User: The target is a thioesterase domain-containing protein from Emericellopsis.

Target: MTADTITHEARSHHLQAVRQRLISNAPLYNFLLSPSTIVRSSAGEVVLHLPLDACHVNSRGTVHGAVSSAIVDFSTGLAIASHDLRDTTGASVDMHVSYLGTAKVGDTLEIVATAEKVGGSMAFTNCKINRIDGDDRVPVSMGRHTKFVKIGQKKPEEKNQG

Starting minibinder: HEESEEERRERIEKQIAHYEKIVRFLRNVLRALQGYLDEILEKNGGNGNTPEVRRAQLQIRFARELLKDYEAELREARRELEELNS

The two are predicted to dock like this:
Amino acid sequence: MTADTITHEARSHHLQAVRQRLISNAPLYNFLLSPSTIVRSSAGEVVLHLPLDACHVNSRGTVHGAVSSAIVDFSTGLAIASHDLRDTTGASVDMHVSYLGTAKVGDTLEIVATAEKVGGSMAFTNCKINRIDGDDRVPVSMGRHTKFVKIGQKKPEEKNQG
Amino acid sequence: HEESEEERRERIEKQIAHYEKIVRFLRNVLRALQGYLDEILEKNGGNGNTPEVRRAQLQIRFARELLKDYEAELREARRELEELNS
């Protein structure tokens, strides 16, 4: 449906800037996600790779639940920004994360975040977190994330009646 | 090649040092986030529903959950070392 009037280069440049800003402004994202890279993007979709290190995985070889949740929040915000190149990523209304499998230090995660719908006030997103195994993608976690993207303004009709 | 008792002790000691460093970092992050949250709530009259407040609260939740995980890992590693030294 989308006649993509935004060039791939403009989207890619914008997403790198948003990613860098998110990482620079949040010490937790810096700690966990600074090694991540955006490997491709399109309108409403972003794909990242994250090489796993000791900070992501517990002693039993399981990705920390909080790491999965942070990835979902980070990546779905980027997916919203990829939709129309907005600077802000909204505020979380709810987030649901399912833990599906394990991964270990040395694995690389492929994170696919999609903004399924971006409305005037709400954005509905999902995220699939897989480990890369050759040509295979093995599920590790998945999430759904609903965000409020309206900036909190009064209804237009209130303004008109003023 | 099986790990000797001394190699195991050294590995566990390195794990403890690693976990202690991360726990200190996360405690500092959590303290800073709580201070920031208090500041923005003061500026907005205690409104808990603004995007800025919600984002801070989410970051605090992630940091707190991760801190709990690392504190548990640290306790486990310390218990294992104590068993080796007994």

All structures and binding changes here are computational predictions, not lab measurements.

What happens with binder mutations Glu65 to Phe and Leu66 to Ile?

Reply: This mutant ranks far worse than the start, which remains the baseline. On binder helix 2, Leu66 nestles against target Leu32, His64 and Ala66, while Glu65 only grazes Ala66. The mutant has no reliable placement, and neither mutation can be blamed alone.

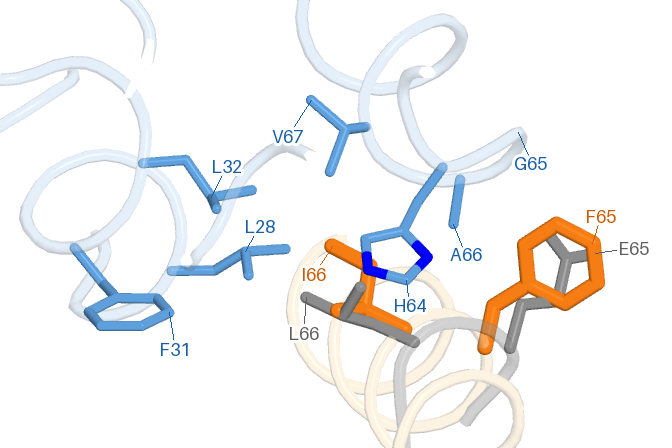
Leu66 to Ile and Glu65 to Phe near target Leu32, His64 and Ala66, with old side chains gray, new ones orange and target residues blue. Here and below, any dashes link polar atoms that lie close in one sampled model; the discussion ignores those that don't recur across predictions.

User: And Leu66 to His alone?

Reply: It is expected to be a far weaker binder. No dependable pose emerges, but a polar ring probably suits the partly hydrophobic patch at target Leu32 and Ala66 less well than leucine.

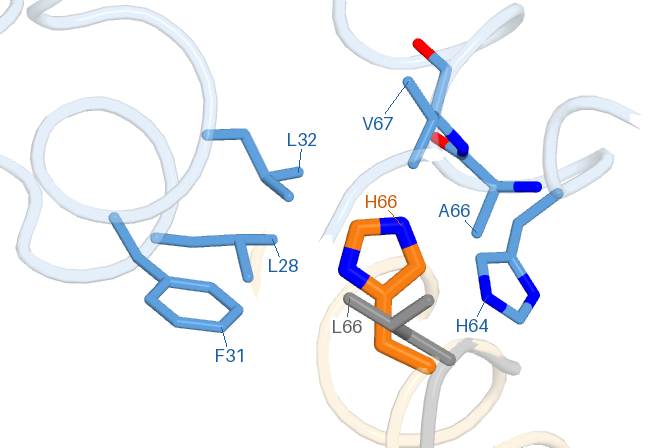
Leu66 to His, overlaid on the baseline pose, near target Leu32, His64 and Ala66.

User: What about Phe25 to Met with Val29 to Thr, on helix 1?

Reply: The pair ranks worse. Met25 still meets target Phe31, and Thr29 rests against target Pro27, which valine only brushed. Losing an aromatic pairing or adding polarity could be the cost.

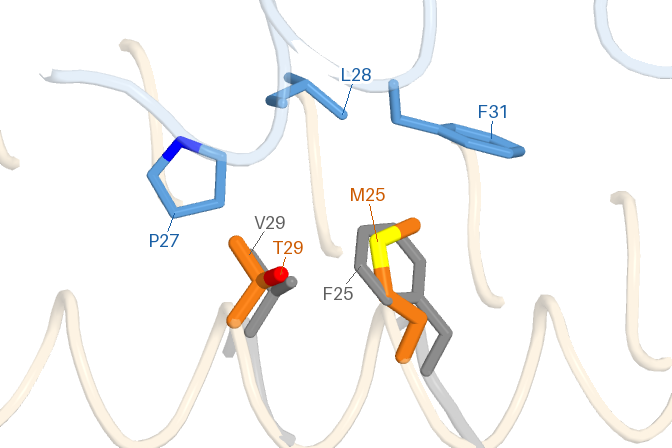
Phe25 to Met and Val29 to Thr beside target Pro27, Leu28 and Phe31.

User: How do Gln59 to Val and Leu66 to Trp fare?

Reply: They are predicted to destabilize the complex greatly, leaving its arrangement uncertain. Valine cannot reproduce the side-chain hydrogen bond from Gln59, on helix 2, to target Tyr29, and tryptophan may be too bulky for leucine's site.

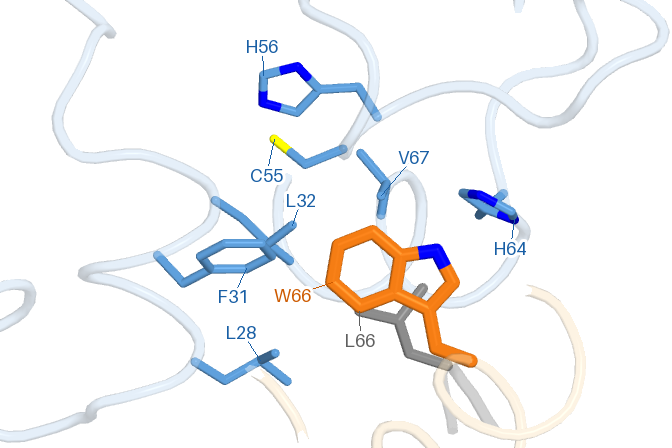
Leu66 to Trp among target Phe31, Leu32 and His64.

User: Phe25 to Gln together with Phe62 to Gln?

Reply: That is expected to hurt. Gln25 stays against target Phe31. On helix 2, Phe62 spans target Leu28, Ser69, Ala70, Asp73 and Met95; Gln62 hydrogen-bonds to Ser69 and reaches Ala66 but gives up Asp73 and Met95. Helix 1 gains contacts, yet binder Arg54 and Leu58 lose packing and Gln59 loses its hydrogen bond. The gains apparently fail to compensate.

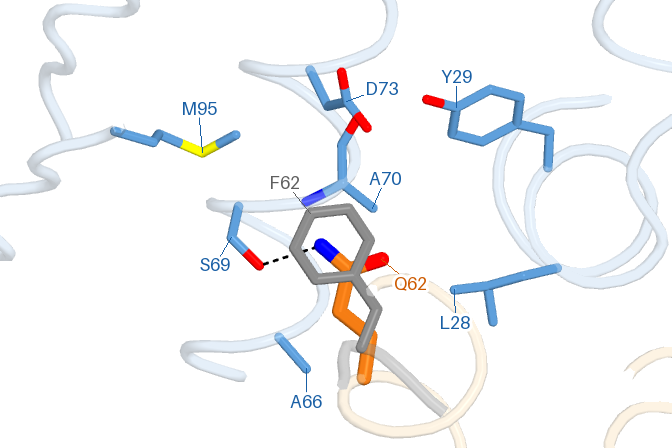
Phe62 to Gln near target Leu28, Ser69 and Ala70.

User: What do Glu6 to Asp and Phe62 to Leu do?

Reply: This mutant ranks better and becomes the baseline, carrying both mutations. Position 6, on helix 1, has no lasting target contact either way. Leu62 keeps only target Ser69 and Ala70. A smaller hydrophobic side chain may fit more comfortably, though the contacts don't establish that and neither mutation is tested alone.

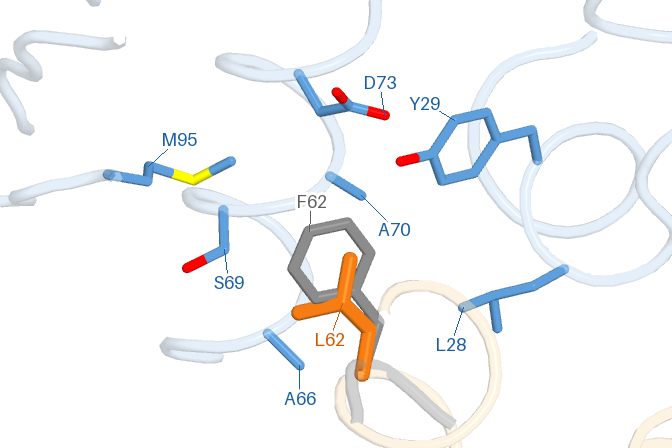
Phe62 to Leu beside target Ser69 and Ala70.

User: How about Leu66 to Gln?

Reply: It ranks far worse, with no trustworthy pose. Glutamine is close to leucine in size, which suggests that the site by target Leu32 and Ala66 needs hydrophobic character.

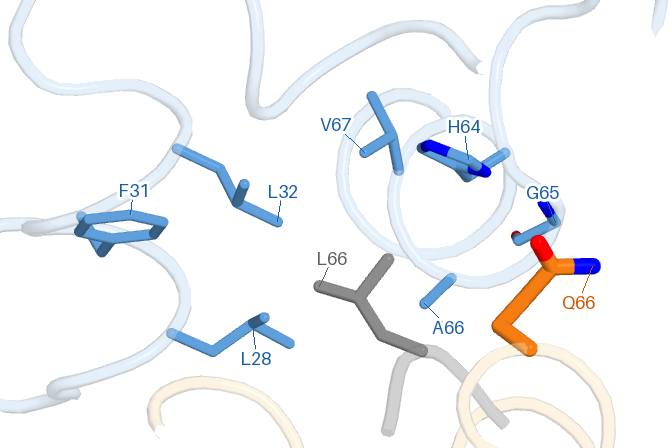
Leu66 to Gln near target Leu32, His64 and Ala66.

User: And His18 to Val with Asp69 to Met?

Reply: A weaker binder is expected. On helix 1, His18 leans on target Ala54, which the shorter valine hardly reaches. On helix 2, Met69 touches target His64 but cannot replace aspartate's hydrogen bond to it. Binder Glu73 also loses its bond to the backbone of target Ser59. These losses may outweigh new packing along helix 1.

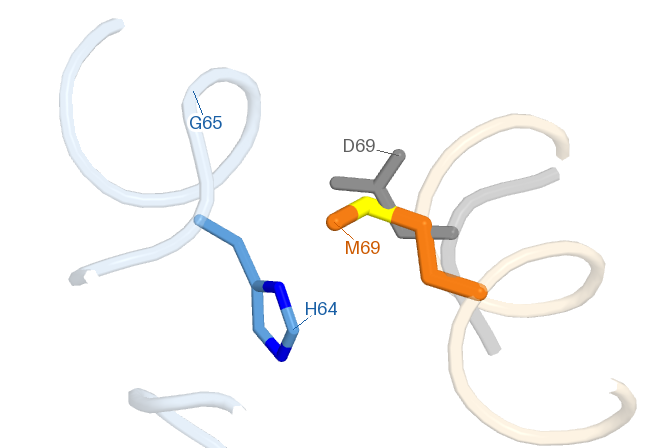
Asp69 to Met beside target His64 and Gly65.

User: What follows from Leu58 to Ala and Leu62 to Ile?

Reply: They are predicted to destabilize the complex. Leu58 lies against target Asp73, whereas alanine merely skims target Ser92. Ile62 adds target Leu28 and Asp73 to leucine's contacts, but binder Gln59 lets go of target Tyr29. Lost bulk at 58 or altered branching at 62 could be responsible.

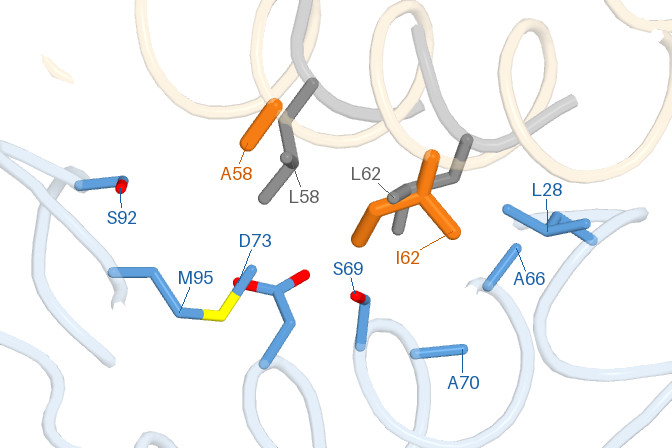
Leu62 to Ile and Leu58 to Ala near target Ser69, Asp73 and Ser92.

User: Ala63 to Pro?

Reply: It is expected to hurt badly. Ala63 only brushes target Leu28, and the mutant cannot be placed reliably. Proline lacks a backbone hydrogen-bond donor and probably distorts helix 2, which carries most of the interface.

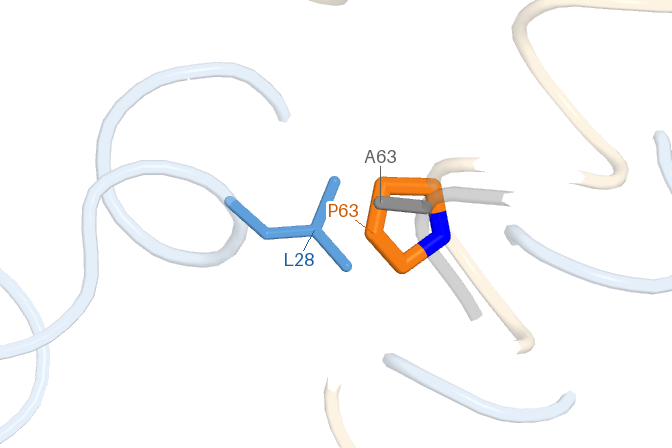
Ala63 to Pro beside target Leu28.

User: What about Glu65 to Gly?

Reply: It ranks worse. Both residues scarcely touch target Ala66. Binder Leu62 and Asp69 gain packing while Gln59 loses some, so the contacts give no clear explanation. Glycine's flexibility may loosen the helix.

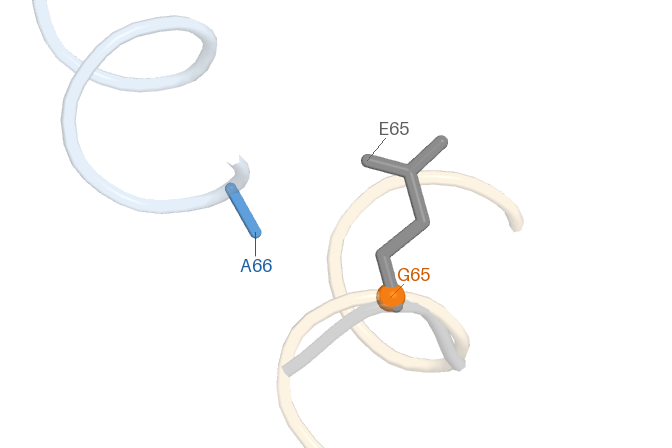
Glu65 to Gly beside target Ala66.

User: How do Val29 to Ala and Leu62 to Asp compare?

Reply: The mutant is expected to be a much weaker binder, and its pose is unresolved. Alanine may lose valine's reach to target Pro27, while aspartate would bring a charge to where leucine sits against target Ser69 and Ala70, near the target's acidic Asp73.

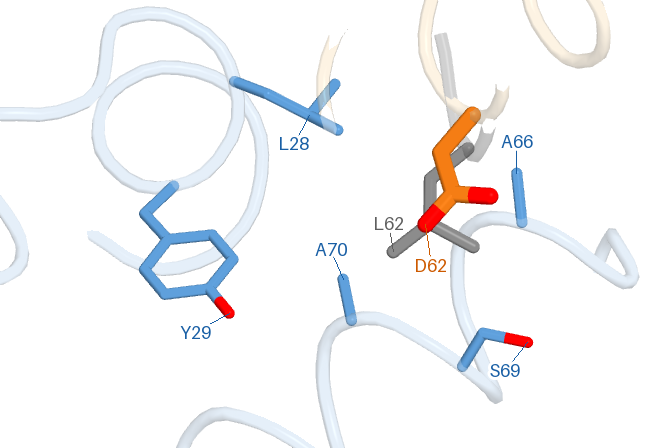
Leu62 to Asp near target Ser69 and Ala70.

User: And Tyr36 to Asn?

Reply: It ranks about the same, so the baseline keeps tyrosine. Neither residue at this helix 1 position steadily engages the target, which likely explains the indifference.

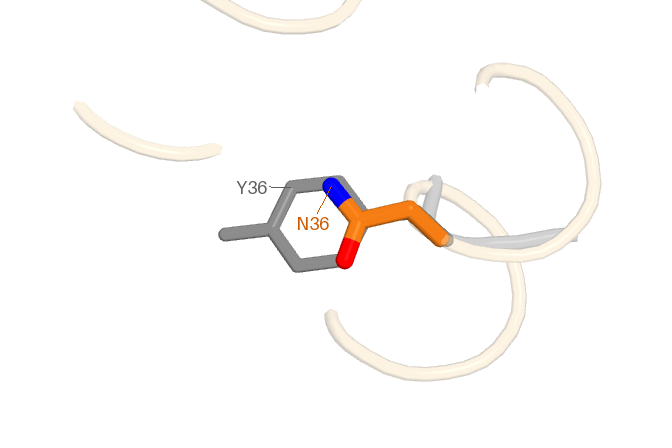
Tyr36 to Asn, with no target residue close enough to draw.

User: What does Ala63 to Thr do?

Reply: It is predicted to stabilize the complex and joins the baseline. Threonine, like alanine, makes only glancing contact with target Leu28, so the contacts don't explain the gain.

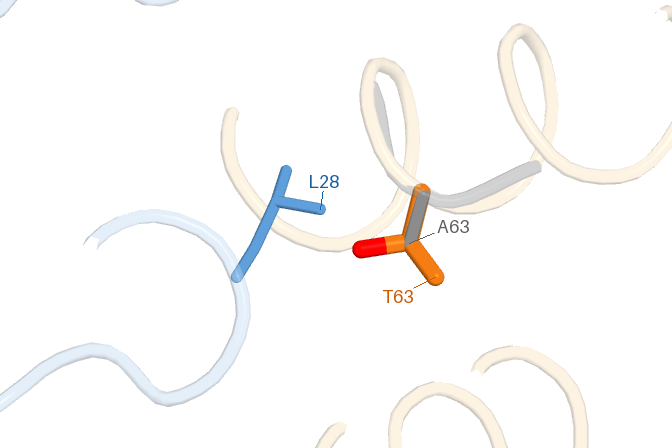
Ala63 to Thr beside target Leu28.

User: Leu26 to Lys with Leu62 to Ile?

Reply: Together they rank far worse, without a credible pose. Leu26, on helix 1, grazes target Leu28, and lysine would put a charge in that hydrophobic neighborhood. The earlier Ile62 mutant keeps its pose, making lysine the likelier cause, although the backgrounds differ.

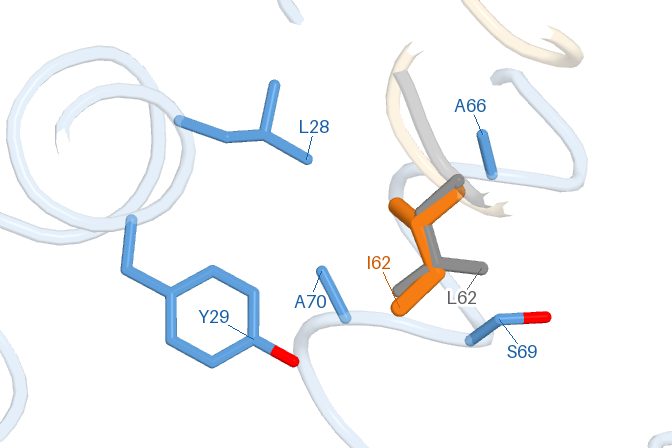
Leu62 to Ile, overlaid on the baseline pose, near target Leu28, Ser69 and Ala70.

User: How about Glu65 to Gln and Tyr70 to Gln?

Reply: They are expected to hurt. Tyr70, on helix 2, hydrogen-bonds to the backbone of target Ala54 and Cys55, and both rests on and bonds to target His64. Gln70 keeps only the His64 bond, while binder Asp69 loses its own. Gln65 settles onto target Ala66 and binder Glu73 onto target Asn58, probably too little to replace tyrosine's ring and reach.

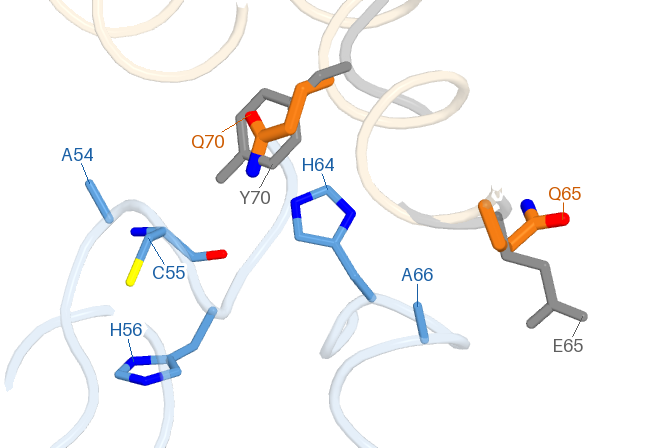
Tyr70 to Gln and Glu65 to Gln near target Ala54, Cys55, His64 and Ala66.

User: Which design ranks best overall?

Reply: The one carrying Glu6 to Asp, Phe62 to Leu and Ala63 to Thr. It ranks better than the start, with a confidently predicted interface.

Sequence: HEESEDERRERIEKQIAHYEKIVRFLRNVLRALQGYLDEILEKNGGNGNTPEVRRAQLQIRLTRELLKDYEAELREARRELEELNS

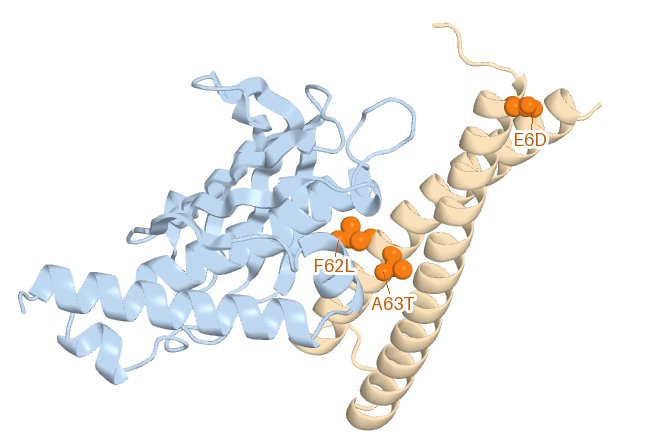
The final complex, with the target pale blue, the binder pale orange and side chains that differ from the start as orange spheres.

User: What does this target want from a binder?

Reply: The predictions favor a hydrophobic center on helix 2. The clearest preference is Leu66 against target Leu32, His64 and Ala66, since every mutant replacing it ranks far worse. Leu62 covers target Ser69 and Ala70, and Leu58 meets target Asp73 and Met95.

They also favor hydrogen-bonding side chains on either side. At one end, binder Arg54, Arg55 and Gln59 engage target Ser92, Gly90 and Tyr29, respectively. At the other, binder Asp69 and Tyr70 hold target His64, Tyr70 reaches the target backbone at Ala54 and Cys55, and binder Glu73 bonds to target Ser59. Helix 1 adds packing: His18 on target Ala54, and hydrophobic Ile22, Phe25 and Val29 around target Phe31 and Pro27. Most of these preferences rest on contacts or paired mutations, though threonine at 63 is favored on its own.

The predictions disfavor polar residues at binder position 66, proline at 63 and glycine at 65 and, less certainly, charges at 26 or 62 and losing the aromatic rings at 25 or 70.